# Fitting a helical minibinder to an OB-fold

A tryptophan on a β-strand is the most distinctive residue of this site, offering a broad, flat ring among hydrophobic and charged neighbours. It belongs to our target, an OB-fold nucleic acid binding domain-containing protein from a Marinimicrobia bacterium. Every structure here is a model, and whether a mutation helps, hurts or preserves binding is computed, not measured.

The target sequence: MGAYGFFLHQKEETKFTDKPSLTISSKDLFWRFEVGEGNNIVGEIVSVSGMITDISDSSISLNNSVICWIEKNSFEKRLNKNDTISLRGRCLGFDKNQKKVQLDYIKILDS

The starting 69-residue binder: SSLEELREIIEIAKENLNPDDAKSVIEIFEYLKRLGMSPETIINILRQNVEYYARKPKKLEELEEELSQ

Computed backbone of the complex, before any changes:
Amino acid sequence: MGAYGFFLHQKEETKFTDKPSLTISSKDLFWRFEVGEGNNIVGEIVSVSGMITDISDSSISLNNSVICWIEKNSFEKRLNKNDTISLRGRCLGFDKNQKKVQLDYIKILDS
Amino acid sequence: SSLEELREIIEIAKENLNPDDAKSVIEIFEYLKRLGMSPETIINILRQNVEYYARKPKKLEELEEELSQ
């Protein structure tokens, strides 16, 4: 049911599902990768909650720990720095230089 | 350089995954660049993904072969 990794996903172009493999806070997701236990999350659909710490034209960062690649203009509602939100996305992996988990295929969840 | 690192990743994918996955590396790089990622971040993400899948055995085919014996 579950994994939408780059290589398998790219061939099939499968749609993001409503069933996340994991529901986790942004800080805990970051910690999973920091301690080297994030490998089984790569390619999975995750539901992540956290506080918006940065907004750009192409991304939202949660708790300086998770960056979510999404066009700013694709939001259904206005999002602001310091808002607490939940979202669903595909975990792309962890960038050790930025120290941020990377997500795409974002759907912002209603609260 | 980013190009040299990308070529290295492609070779690892060819050796450890399959030709279609290796071919996809460039397409994935371009996709992530369109999202807004820097080349450095893209390289780190691609390397992590290729290394993860390279360590994972092709267990489904191997398992099916074992069960048919």

The binder meets the target mainly through helices 2 and 3 and the loop between them. Each trial mutates the binder and is compared with the working design, the best so far.

## Helix 3 and the loops

What happens when Thr41 goes to Ser, Ile42 to Leu and Arg47 to Ser, all in helix 3? The variant ranks far lower, with no reliable binding arrangement. Thr41 originally hydrogen-bonds to the target's Asp95 and rests against its Gln102. The other two make no lasting contact, so the damage may be indirect.

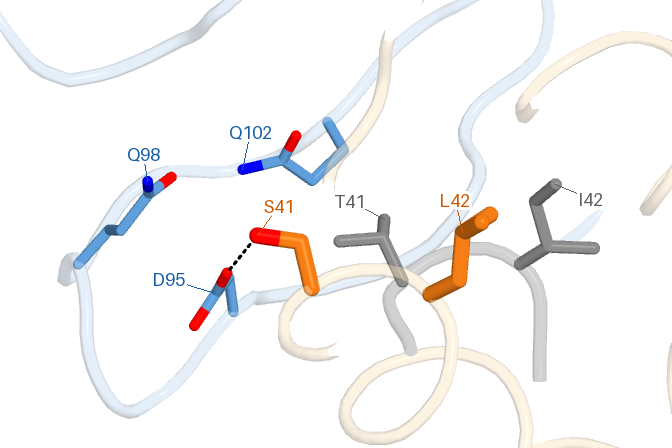
Thr41 to Ser and Ile42 to Leu near Asp95, Gln98 and Gln102, with old side chains gray, new ones orange and target residues blue. Throughout, dashed lines are the polar contacts of just the one model drawn; the description keeps to bonds found in a majority of the models.

How about Ile45 to Leu with Val50 to Gly in the same helix? Predicted binding is reduced. Leu45 still meets the target's Leu92, Gly93, Phe94 and Gln102, but the binder sits differently and position 50 loses the target's Phe7. Glycine may also loosen the helix.

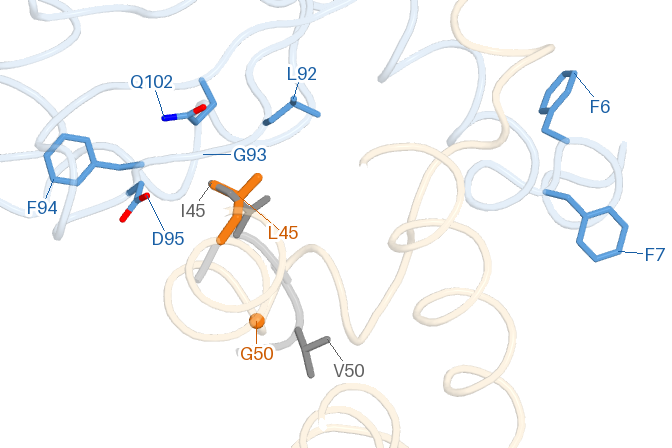
Ile45 to Leu and Val50 to Gly, with the target's Phe6, Phe7, Leu92 and Phe94.

What do Ile28 to Leu, Gly36 to His and Thr41 to Met do together? Computed binding drops sharply, and no placement is trustworthy. Methionine cannot repeat threonine's hydrogen bond to the target's Asp95, and histidine may strain the loop at position 36. Ile28, which lay against the target's Phe6 and Phe7, changes shape too.

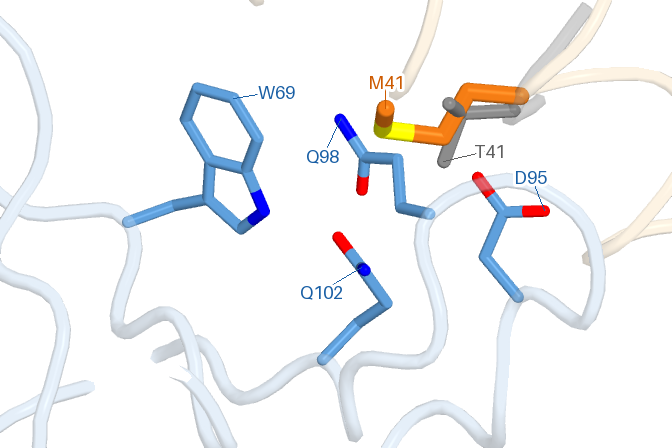
Thr41 to Met near the target's Trp69, Asp95 and Gln102.

And Leu17 to Pro and Met37 to Arg in the loops, plus Arg55 to His? They come out far behind in the prediction, without a dependable pose. Leu17 covered the target's Phe7, and Met37 its Trp69 and Gln102, while Arg55 only grazed the target. A rigid proline or a partly buried charge could be responsible.

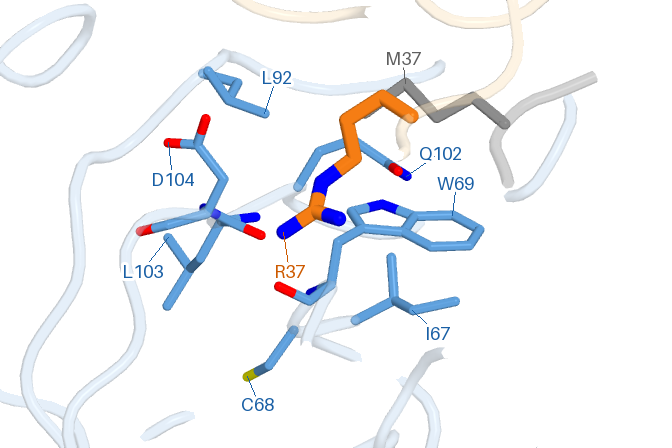
Met37 to Arg beside the target's Trp69, Leu92 and Gln102.

## Helix 2 and its neighbours

Where do Ile28 to Leu, Leu35 to Lys and Thr41 to Ser leave us? Predicted binding is essentially unchanged, so the working design stays. Lys35 keeps leucine's contact with the target's Trp69, adding a salt bridge to its Glu71 and a hydrogen bond to its Ile70 backbone. Ser41 still bonds to the target's Asp95. The binder shifts, however, losing contacts with the target's Phe6, Phe7 and Asp104, which may offset the gains.

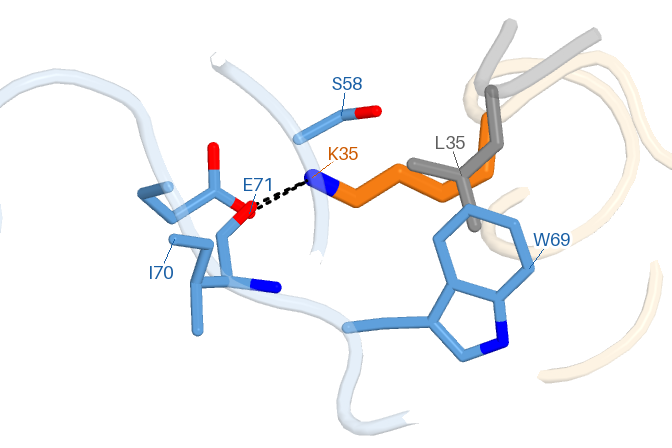
Leu35 to Lys with the target's Trp69, Ile70 and Glu71.

What of Val50 to Phe, Tyr52 to Asn and Tyr53 to Thr in helix 3? This set ranks lower. Positions 50 and 53 leave the target's Phe7, and position 52 leaves its Asn39. The smaller replacements for both tyrosines probably offer too little surface.

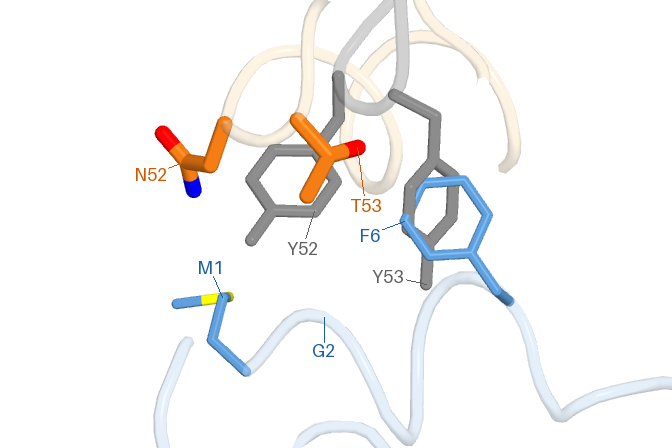
Tyr53 to Thr and Tyr52 to Asn near the target's Met1, Gly2 and Phe6.

How does Tyr31 to Lys fare with Leu63 to Gly? The pair is predicted to weaken binding. Lys31 turns a hydrogen bond with the target's Asp104 into a salt bridge, though it approaches the target's positive Arg90, and the binder shifts. Position 63 has no steady target contact, but glycine there could destabilize helix 3.

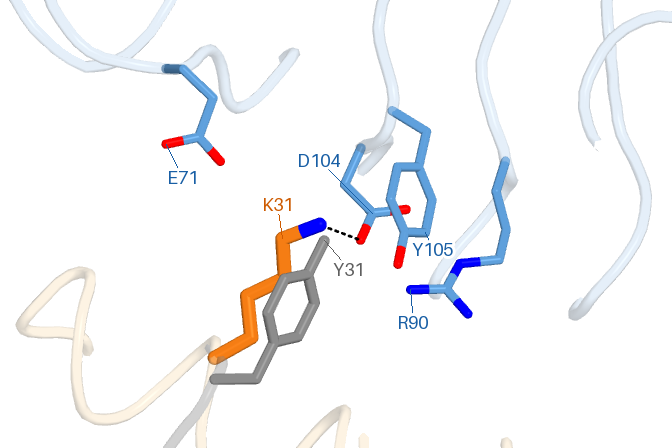
Tyr31 to Lys near the target's Arg90, Asp104 and Tyr105.

What if Leu35 goes to Phe and Gly36 to Ala? The design ranks much lower and has no convincing fit. Phenylalanine may sit poorly where leucine met the target's Trp69, or the loop may need glycine's flexibility.

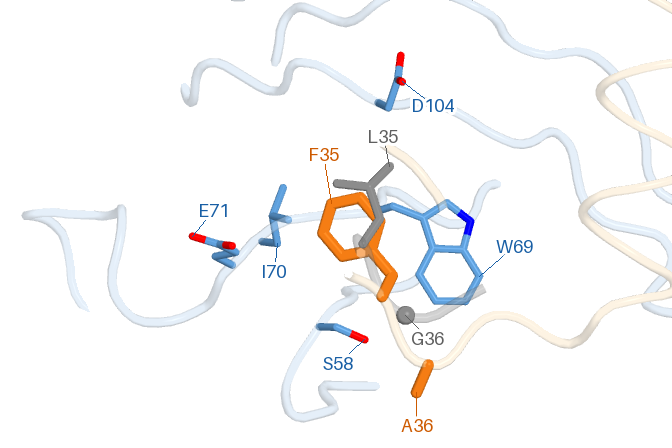
Leu35 to Phe and Gly36 to Ala by the target's Ser58, Trp69 and Glu71.

What follows from three hydrophobic swaps, Ile28 to Val, Leu32 to Phe and Ile45 to Leu? Computed binding goes down. In a new pose, the shorter Val28 loses its target contacts, and Phe32 meets the target's Leu92 instead of its Phe6. Leu45 no longer reaches Leu92, suggesting that shape matters as well as greasiness.

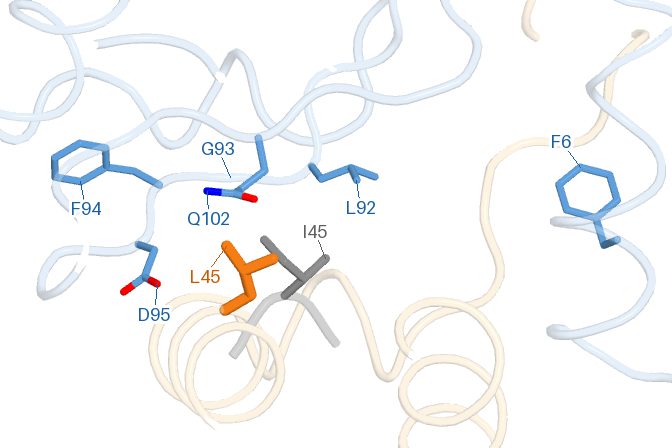
Ile45 to Leu with the target's Leu92, Gly93, Phe94 and Gln102.

And Leu32 to Ile with Leu35 to Asp? Predicted binding is greatly reduced, with no reliable pose. The leucines lay against the target's Phe6 and Trp69, respectively. Aspartate offers little surface to a tryptophan and may be repelled by the target's nearby Glu71.

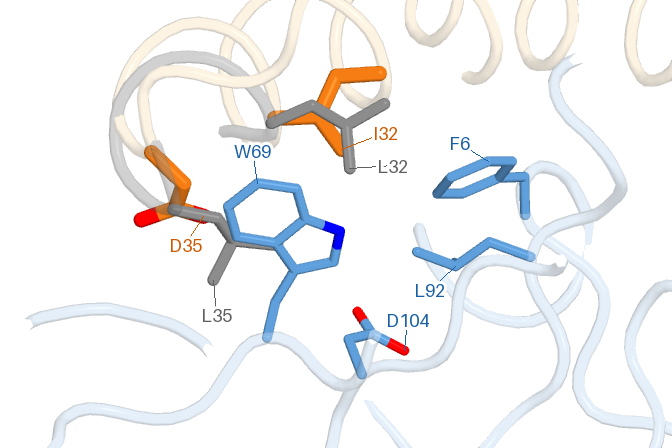
Leu35 to Asp and Leu32 to Ile near the target's Phe6, Trp69 and Asp104.

## Facing the aspartates, and along helix 3

What comes of Ile26 to Val, Tyr31 to Lys and Thr41 to Ser? Predicted binding is improved, and this becomes the working design. Lys31 forms its salt bridge with the target's Asp104, Ser41 keeps the hydrogen bond to its Asp95, and Val26 stays out of the interface. As the binder shifts, Ile28 trades the target's Phe6 and Phe7 for Leu92, while Gln48 gains the target's Val42. Lys31 and Ser41 both appeared in losing variants, so their companions evidently matter.

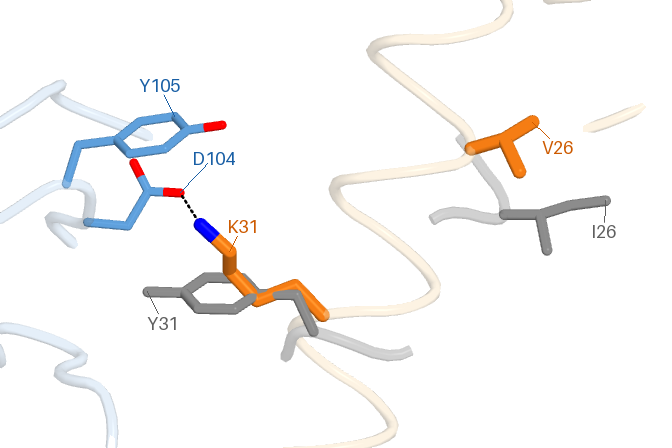
Tyr31 to Lys and Ile26 to Val, with the target's Asp104 and Tyr105.

How does this design take Ile45 to Phe and Glu64 to Asp? It falls far behind in the prediction, and its placement becomes uncertain. Ile45 nestles against the target's Leu92 to Asp95 stretch and Gln102, where a ring may not fit. Glu64 has no lasting target contact.

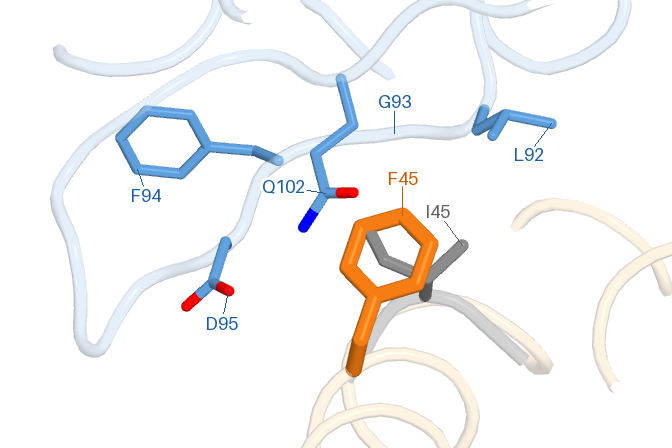
Ile45 to Phe against the target's Leu92, Phe94, Asp95 and Gln102.

What about Tyr53 to Arg, also with Glu64 to Asp? Computed binding falls steeply. Tyr53 only brushed the target's Arg90, and neither new residue holds a contact in the shifted pose. The contacts do not explain so large a loss, though aspartate is less suited to helices than glutamate.

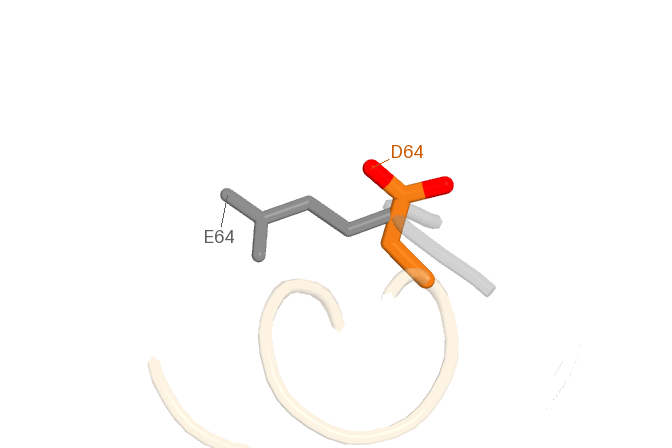
Glu64 to Asp, with no target residue close enough to draw.

And Ile45 to His with Glu64 to Asp? This too ranks far lower, lacking a credible pose. A polar ring probably suits isoleucine's snug spot on the target poorly. Asp64 is common to these three trials, though, and could share the blame.

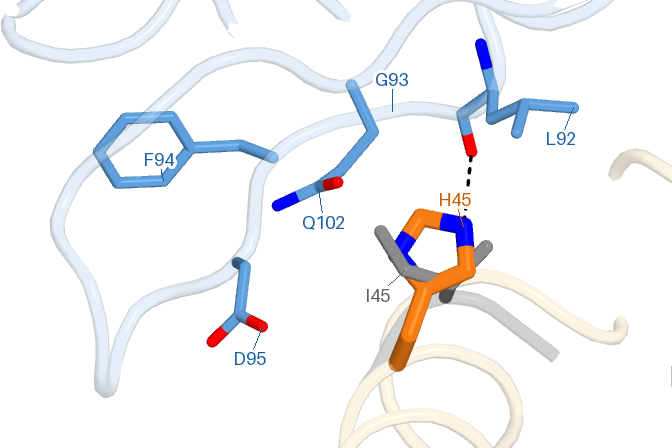
Ile45 to His against the target's Leu92, Gly93, Phe94 and Gln102.

What do Glu61 to Arg and Glu65 to Gly change? Predicted binding holds about level, and the mutations are not kept. Both positions lie late in helix 3, with no steady target contact before or after.

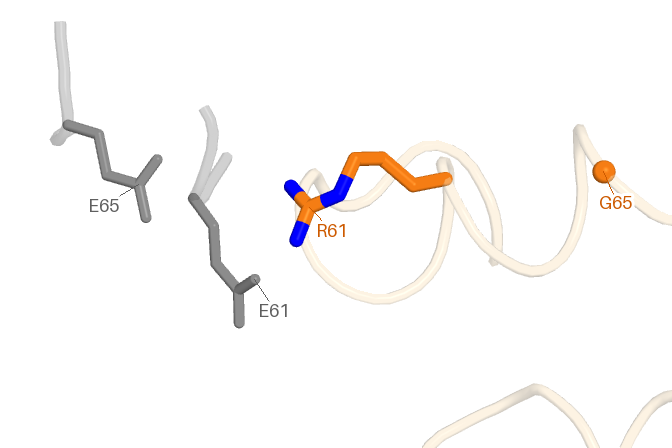
Glu61 to Arg and Glu65 to Gly, with no target residue in drawing range.

How do Asn44 to His, Tyr53 to Gln and Arg55 to Ser perform? They are predicted to weaken binding considerably. His44 still touches the target's Lys96 but loses asparagine's hydrogen bond to its Asp95, a plausible cost. Positions 53 and 55 also give up faint contacts.

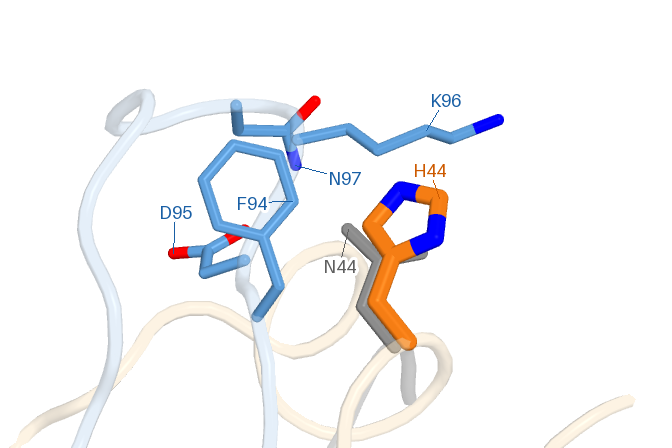
Asn44 to His near the target's Asp95, Lys96 and Asn97.

## Around Trp69 and the rim of the site

What is the effect of Leu32 to Tyr, Leu35 to Thr and Glu61 to Lys? The variant ranks much lower. Where Leu32 merely grazed the target's Leu92, tyrosine reaches its Trp69, Leu92 and Asp104, hydrogen-bonding to the last. But short Thr35 hardly meets Trp69, and the binder shifts, breaking Asn44's bond to the target's Asp95. Those losses seem to outweigh the gains. Lys61 stays clear of the target.

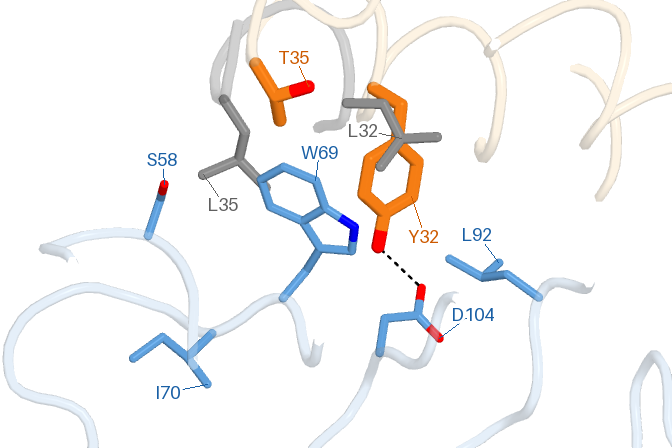
Leu32 to Tyr and Leu35 to Thr with the target's Trp69, Leu92 and Asp104.

What about Leu35 to His with Pro57 to Leu? The pair comes out ahead in the prediction and joins the working design. His35 lies against the target's Trp69, as leucine did, and Lys31 now also packs against the target's Asp104. Histidine's compact ring may suit the tryptophan. Leu57 makes no steady contact, but removing a proline may firm up helix 3, so either mutation could deserve the credit.

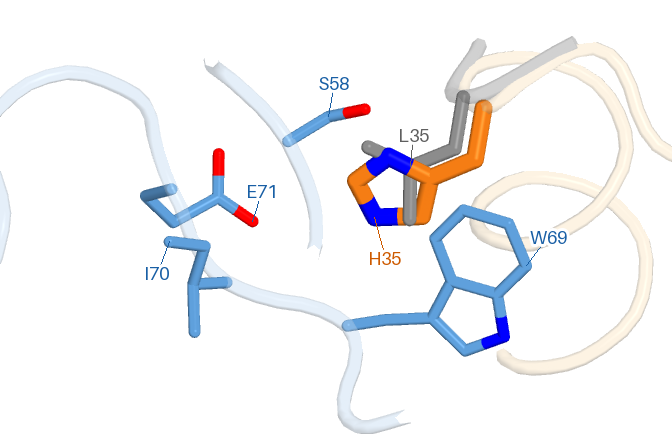
Leu35 to His beside the target's Ser58, Trp69 and Glu71.

How do Ser38 to Asn in the loop and Tyr52 to Ile in helix 3 fare? Computed binding goes down. Position 38 skims the target's Asn97 either way. Ile52 keeps the target's Val42 but loses its Gly43, which the longer tyrosine covered. Hydrogen bonds from Asn44 to the target's Asp95 and from Arg55 to its Asn39 backbone also disappear.

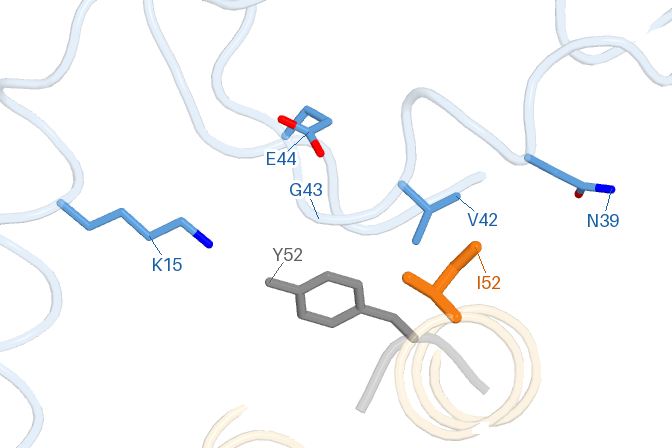
Tyr52 to Ile near the target's Asn39, Val42 and Gly43.

## What this target wants

The best design carries Ile26 to Val, Tyr31 to Lys, Leu35 to His, Thr41 to Ser and Pro57 to Leu. It ranks far higher than the start, with a confidently modelled interface.

Its sequence: SSLEELREIIEIAKENLNPDDAKSVVEIFEKLKRHGMSPESIINILRQNVEYYARKLKKLEELEEELSQ

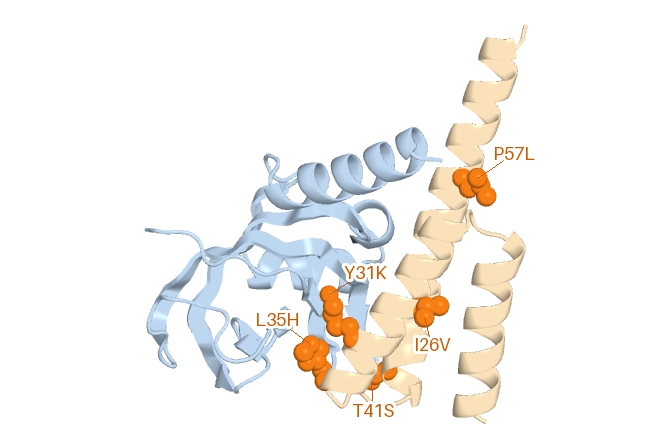
The final complex, target pale blue and binder pale orange, with side chains that differ from the start as orange spheres.

The predictions favor a hydrophobic centre, with Ile45 on the target's Leu92 to Asp95 stretch and Ile28 against its Arg90 and Leu92. The target's Trp69 is covered by His35 and Met37, and its Val42 and Gly43 by the broad ring of Tyr52.

Around that centre, the models favor polar partners. Lys31 and Arg34 pair with the target's Asp104 and Glu71, small Ser41 and Asn44 hydrogen-bond to its Asp95, and Gln48, Asn49 and Arg55 bond to its backbone.

They disfavor variants that replace Ile45, Gly36, Tyr52 or Tyr53, put Asp, Thr or Phe at position 35, or put Asp at 64. Since mutations always came in groups, these are patterns and not verdicts on single residues.